Designing an antibody Fv against a cupin domain-containing protein

Target, a cupin domain-containing protein from Nitrososphaerota: MGVKVWRWGSKEWKDVDEGIRRKVVATVEGCMIAVYEIKKGAKVPMHNHPEMQMGVIIEGKGMFRTGGGDVTLVKGDSYSLDSGEYHEFEALEDCIVVDLFIPAREDFKKEVKEPDLII

Starting heavy-chain and light-chain variable domains: VH: EVQLVESGGGLVQPGRSLTLSCGASGFTVRENIMHWVRQAPGKGLEWVSGITAYTGKTGYADSVKGRFIISRDNAKNSLYLHMRSLTAEDTALYYCAKTKYGYESSGGHFLYWGQGTLVTVSS VL: QSVLTQPPSVSAAPGQKVAISCSGSTSDLEIVAFSWYQQFPGTAPKLLLYDNNKRPSGIPDRFSGSKSGTSATLGITGLQTGDEAVYFCSTVDLKGGYILFGGGTKLTVL

The site lies mostly on target loops. Initially, heavy-chain residues gather around target P50 and S83, while light-chain residues cover target M46 and Y86. Numbering is sequential along each chain. All structures and binding effects here are computed, and none is measured. Each round tests swaps on the parent sequence, the best design so far.

Round 1. Light-chain L94 rests against target M46 and Y86. What does L94F do? Result: Predicted binding is improved, and the swap is kept. Phenylalanine retains both contacts and adds target T66 and G67, so its broader ring probably covers this patch better.

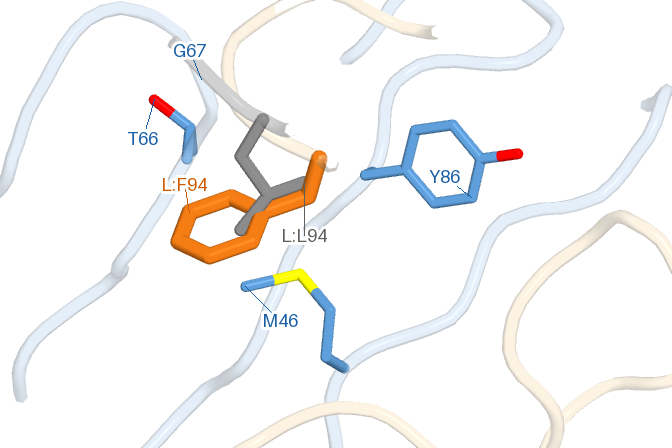
Light-chain L94F, with the old side chain gray, the new one orange, and target M46, T66, G67 and Y86 blue. Dashes in these pictures mark polar contacts in a single prediction; the text goes by what most predictions agree on, which may be fewer bonds.

Round 2. Heavy-chain Y101 contacts target P50 and E106, and heavy-chain E104 grazes target V16, P45 and H47. What follows from heavy-chain Y101T and E104D plus the light-chain reversal F94L? Result: A predicted loss. Aspartate pairs with target R105 but approaches the like-charged D107. Threonine makes no lasting contact and leucine gives up target T66 and G67, so losing the rings may be the cost.

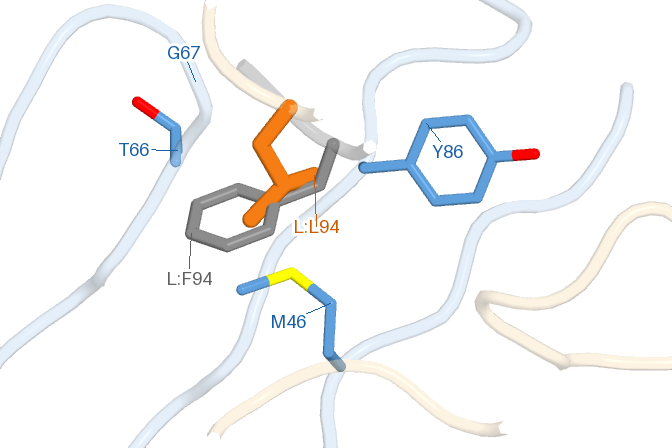
Light-chain F94L beside target M46, T66, G67 and Y86.

Round 3. Heavy-chain I33 and A53 both touch target P50, and the alanine backbone hydrogen-bonds to target S83. How do I33N and A53Q fare? Result: Predicted binding is greatly reduced. The variant cannot be placed reliably, so its contacts are unknown. Polar amides may be poor neighbors for proline's nonpolar ring.

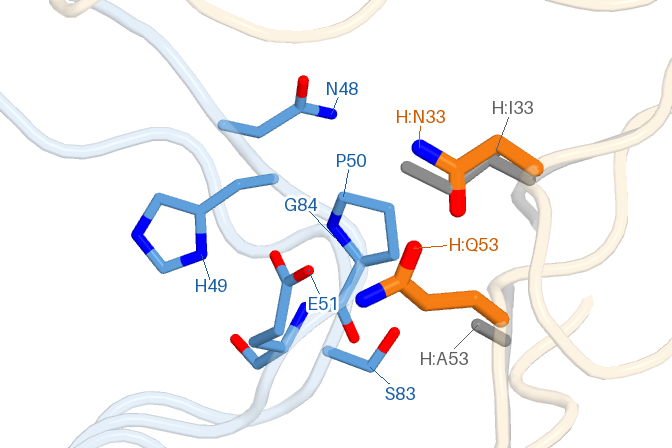
Heavy-chain A53Q and I33N, overlaid on the earlier design's pose, with target P50 and S83.

Round 4. Heavy-chain I33 touches target P50, while light-chain K95 only brushes target G67. What about I33L with K95R? Result: A predicted gain, and both swaps enter the parent sequence. Leucine touches target P50 and G84, while arginine forms a salt bridge with target D70 and a hydrogen bond to the T66 backbone. Either swap could be responsible.

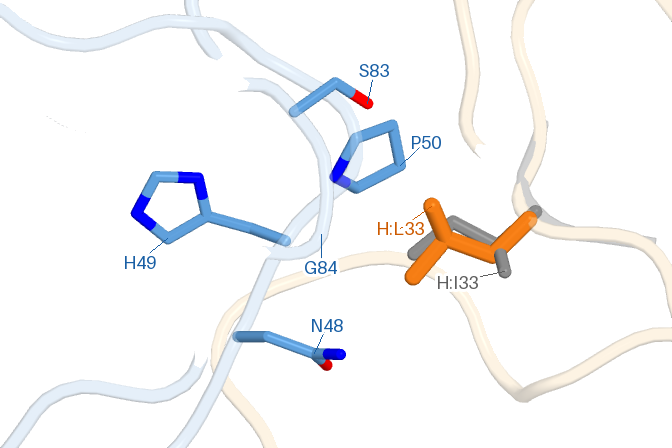
Heavy-chain I33L near target P50 and G84.

Round 5. Heavy-chain T52 meets target S83, heavy-chain Y54 meets target P50 and P103, and light-chain I31 meets target M46 and R65. What do T52I, Y54L and I31L do? Result: They are predicted to weaken binding. Isoleucine shifts to target P50 and G84, heavy-chain A53 loses its packing and hydrogen bond, and light-chain L31 misses target R65. These losses apparently outweigh a new bond from heavy-chain T55 to target S83.

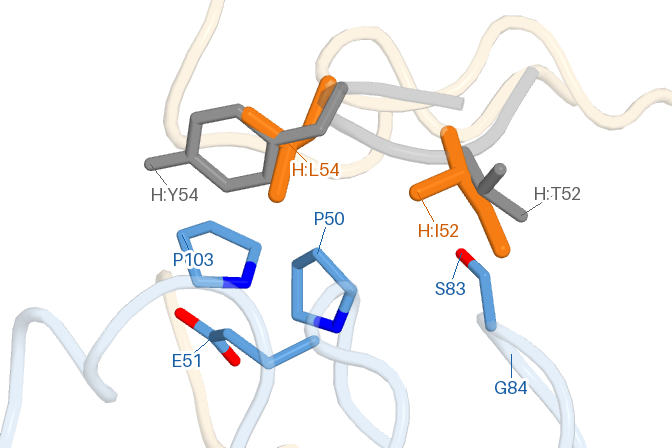
Heavy-chain Y54L and T52I near target P50, S83 and P103, with the old binder overlaid on the new pose.

Round 6. Light-chain F94 spans target M46, T66 and Y86. How does F94M compare? Result: Predicted binding is reduced. Methionine reaches target M46, T66 and G67 but leaves Y86. A ring seems better able to bridge target T66 and Y86, since leucine and methionine each reach only one.

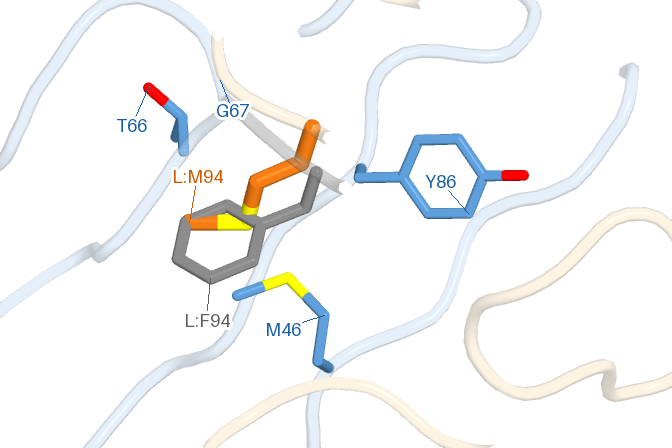
Light-chain F94M beside target M46, T66, G67 and Y86.

Round 7. Heavy-chain L33 touches target P50 and G84. Heavy-chain Y101 lies against target P50 and D107 and hydrogen-bonds to E51 and the E106 backbone. What happens with L33G and Y101F? Result: A large predicted loss. Neither new residue holds a steady contact. Glycine removes a packing side chain and phenylalanine a bonding hydroxyl, and either could matter.

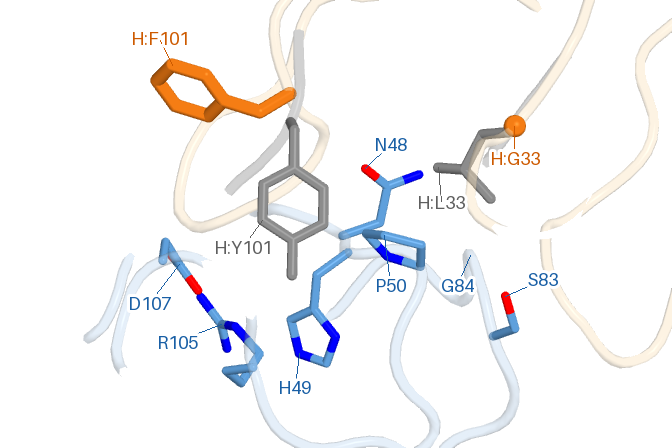
Heavy-chain Y101F and L33G with target P50, G84 and D107.

Round 8. Heavy-chain S105 skims target M46 and H47, heavy-chain G107 has no stable contact, and light-chain I31 touches target M46 and R65. What do S105Y, G107L and I31R bring? Result: They are predicted to strengthen binding, and all are carried forward. Tyrosine lies against target V16, V44, P45 and H47, and leucine against target M46, H47 and Y86. Arginine pairs with target E88, though near the positive K43 and R65. Heavy-chain E104 also gains a salt bridge to target R22. Filling unused space plausibly helps, but no swap is isolated.

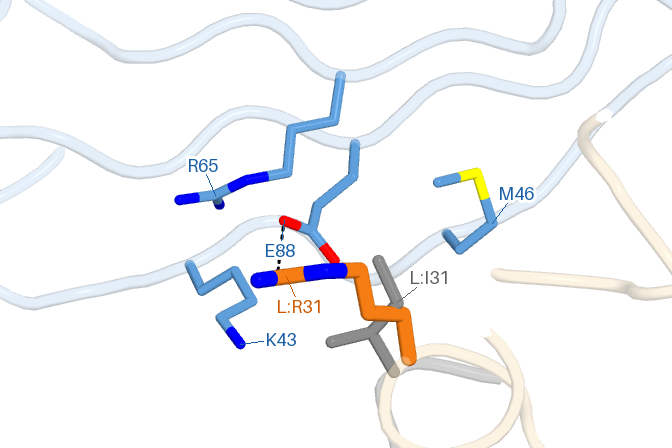
Light-chain I31R among target K43, M46, R65 and E88.

Round 9. Heavy-chain Y101 now touches target H49 and P50, while light-chain V92 and F94 share target Y86. What is the effect of Y101F, V92A and F94L? Result: Predicted binding is sharply reduced. Those contacts survive, but leucine misses target T66, heavy-chain L33 leaves target P50, and light-chain R31 loses its salt bridge. The contacts only partly explain so large a drop.

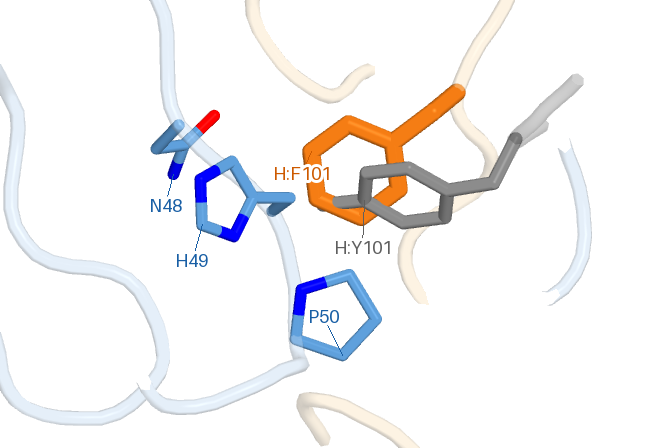
Heavy-chain Y101F beside target N48, H49 and P50.

Round 10. Heavy-chain Y105 covers target V16, V44, P45 and H47, and light-chain F94 covers target M46, T66 and Y86. What about Y105T with F94L? Result: The pair is predicted to impair binding severely. Threonine makes no lasting contact, and leucine again misses target T66. Both are probably too small for their patches.

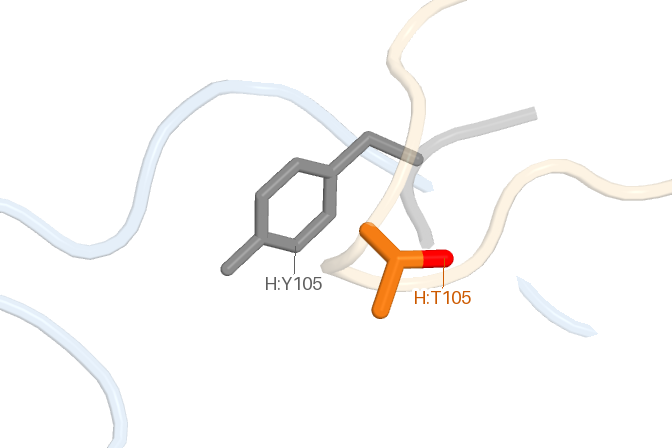
Heavy-chain Y105T, with the old binder overlaid on the new pose and no target residue near enough to draw.

Round 11. Heavy-chain E104 pairs with target K14 and R22, near the like-charged E111, while heavy-chain Y105 covers the patch around target P45. How do E104R and Y105H fare? Result: A predicted loss. Arginine finds target D17 instead, and histidine merely grazes target H47. The new salt bridge apparently cannot replace the lost bridges and packing.

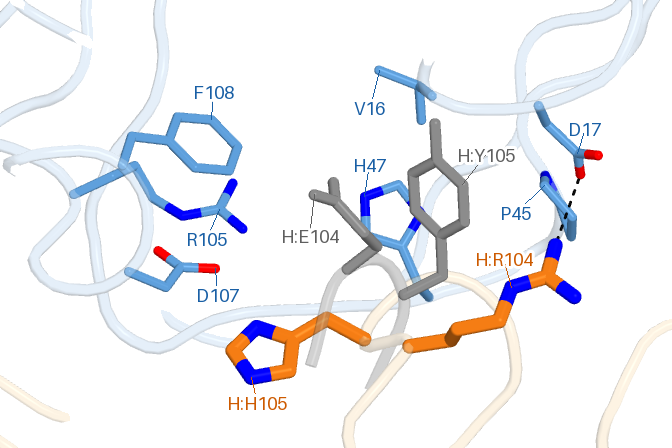
Heavy-chain E104R and Y105H with target V16, D17, P45 and H47.

Round 12. Heavy-chain Y105 occupies that same patch, and light-chain R95 bonds to target T66 and D70. What follows from Y105S and R95K? Result: Predicted binding is reduced. Serine hydrogen-bonds to target R105 and D107, while lysine only brushes target G67. These bonds seem not to compensate for losing the ring and the arginine contacts.

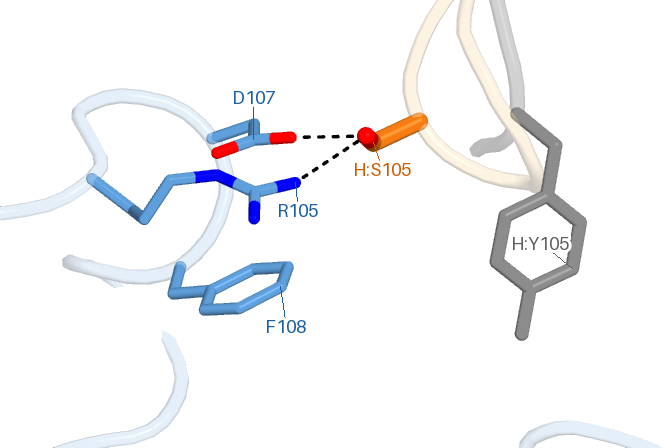
Heavy-chain Y105S near target R105, D107 and F108, with the old binder overlaid on the new pose.

Round 13. Heavy-chain T55 touches and hydrogen-bonds to target D82. What does T55Y do? Result: This single swap brings a large predicted loss. Tyrosine lies against target M52 instead, probably because it is too long to place its hydroxyl where threonine does.

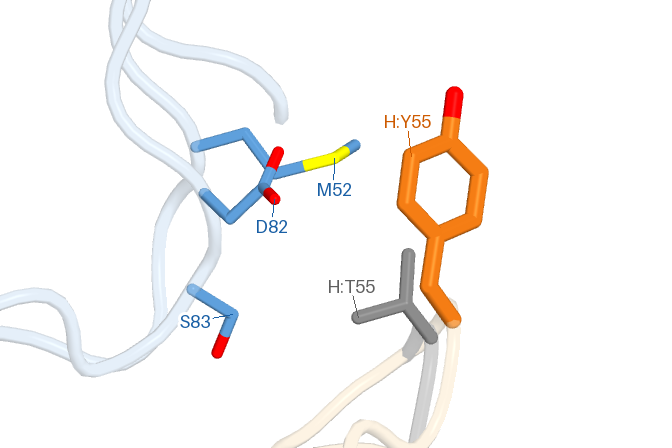
Heavy-chain T55Y with target M52, D82 and S83.

Round 14. Heavy-chain E31 grazes target P50, and heavy-chain L107 contacts target M46, H47 and Y86. What about E31T with L107I? Result: Predicted binding is essentially unchanged, and the parent sequence stays. Both positions keep their contacts, suggesting that isoleucine can stand in for leucine here.

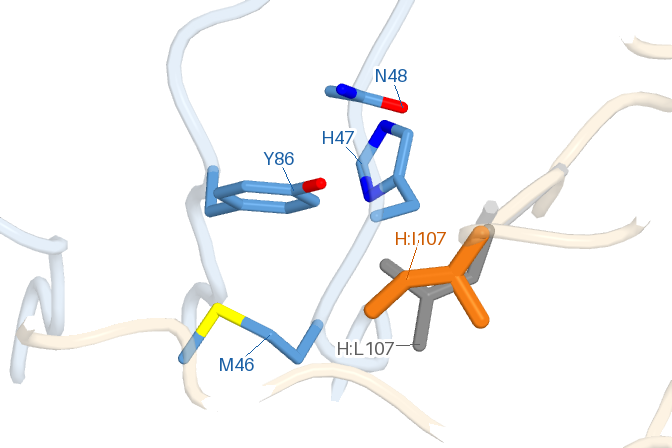
Heavy-chain L107I beside target M46, H47, N48 and Y86.

The best design comes from round 8, with a large predicted gain over the start. It carries heavy-chain I33L, S105Y and G107L and light-chain I31R, L94F and K95R.

Final sequence: VH: EVQLVESGGGLVQPGRSLTLSCGASGFTVRENLMHWVRQAPGKGLEWVSGITAYTGKTGYADSVKGRFIISRDNAKNSLYLHMRSLTAEDTALYYCAKTKYGYEYSLGHFLYWGQGTLVTVSS VL: QSVLTQPPSVSAAPGQKVAISCSGSTSDLERVAFSWYQQFPGTAPKLLLYDNNKRPSGIPDRFSGSKSGTSATLGITGLQTGDEAVYFCSTVDFRGGYILFGGGTKLTVL

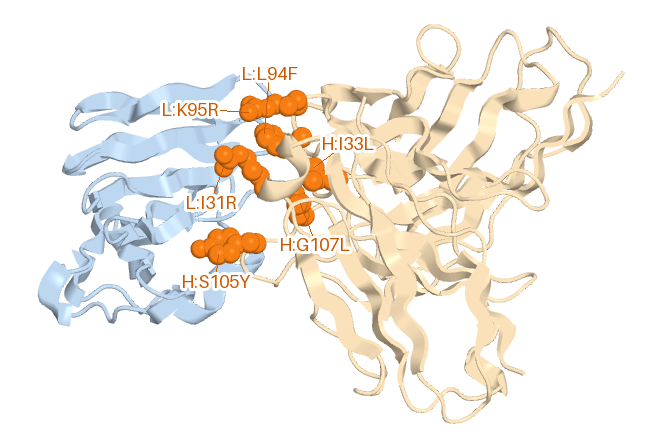
The whole final complex, with the target pale blue, the binder pale orange and side chains changed from the start as orange spheres.

The predictions favor broad nonpolar packing on this target's loops. They call for phenylalanine at light-chain 94 and leucine or isoleucine at heavy-chain 107, both over target M46 and Y86, plus tyrosine at heavy-chain 105 against target V16, V44, P45 and H47. Around target P50, they favor keeping heavy-chain L33, A53, Y54 and Y101.

The favored polar partners are a short hydroxyl side chain at heavy-chain 55 for target D82, glutamate at heavy-chain 104 for target K14 and R22, and arginines at light-chain 31 and 95 for target E88 and D70, respectively. Only light-chain 94 and heavy-chain 55 are tested alone, so the other preferences are less certain. The predictions argue against shrinking the aromatic residues, putting glycine or polar amides around target P50, and adding bulk at heavy-chain 55.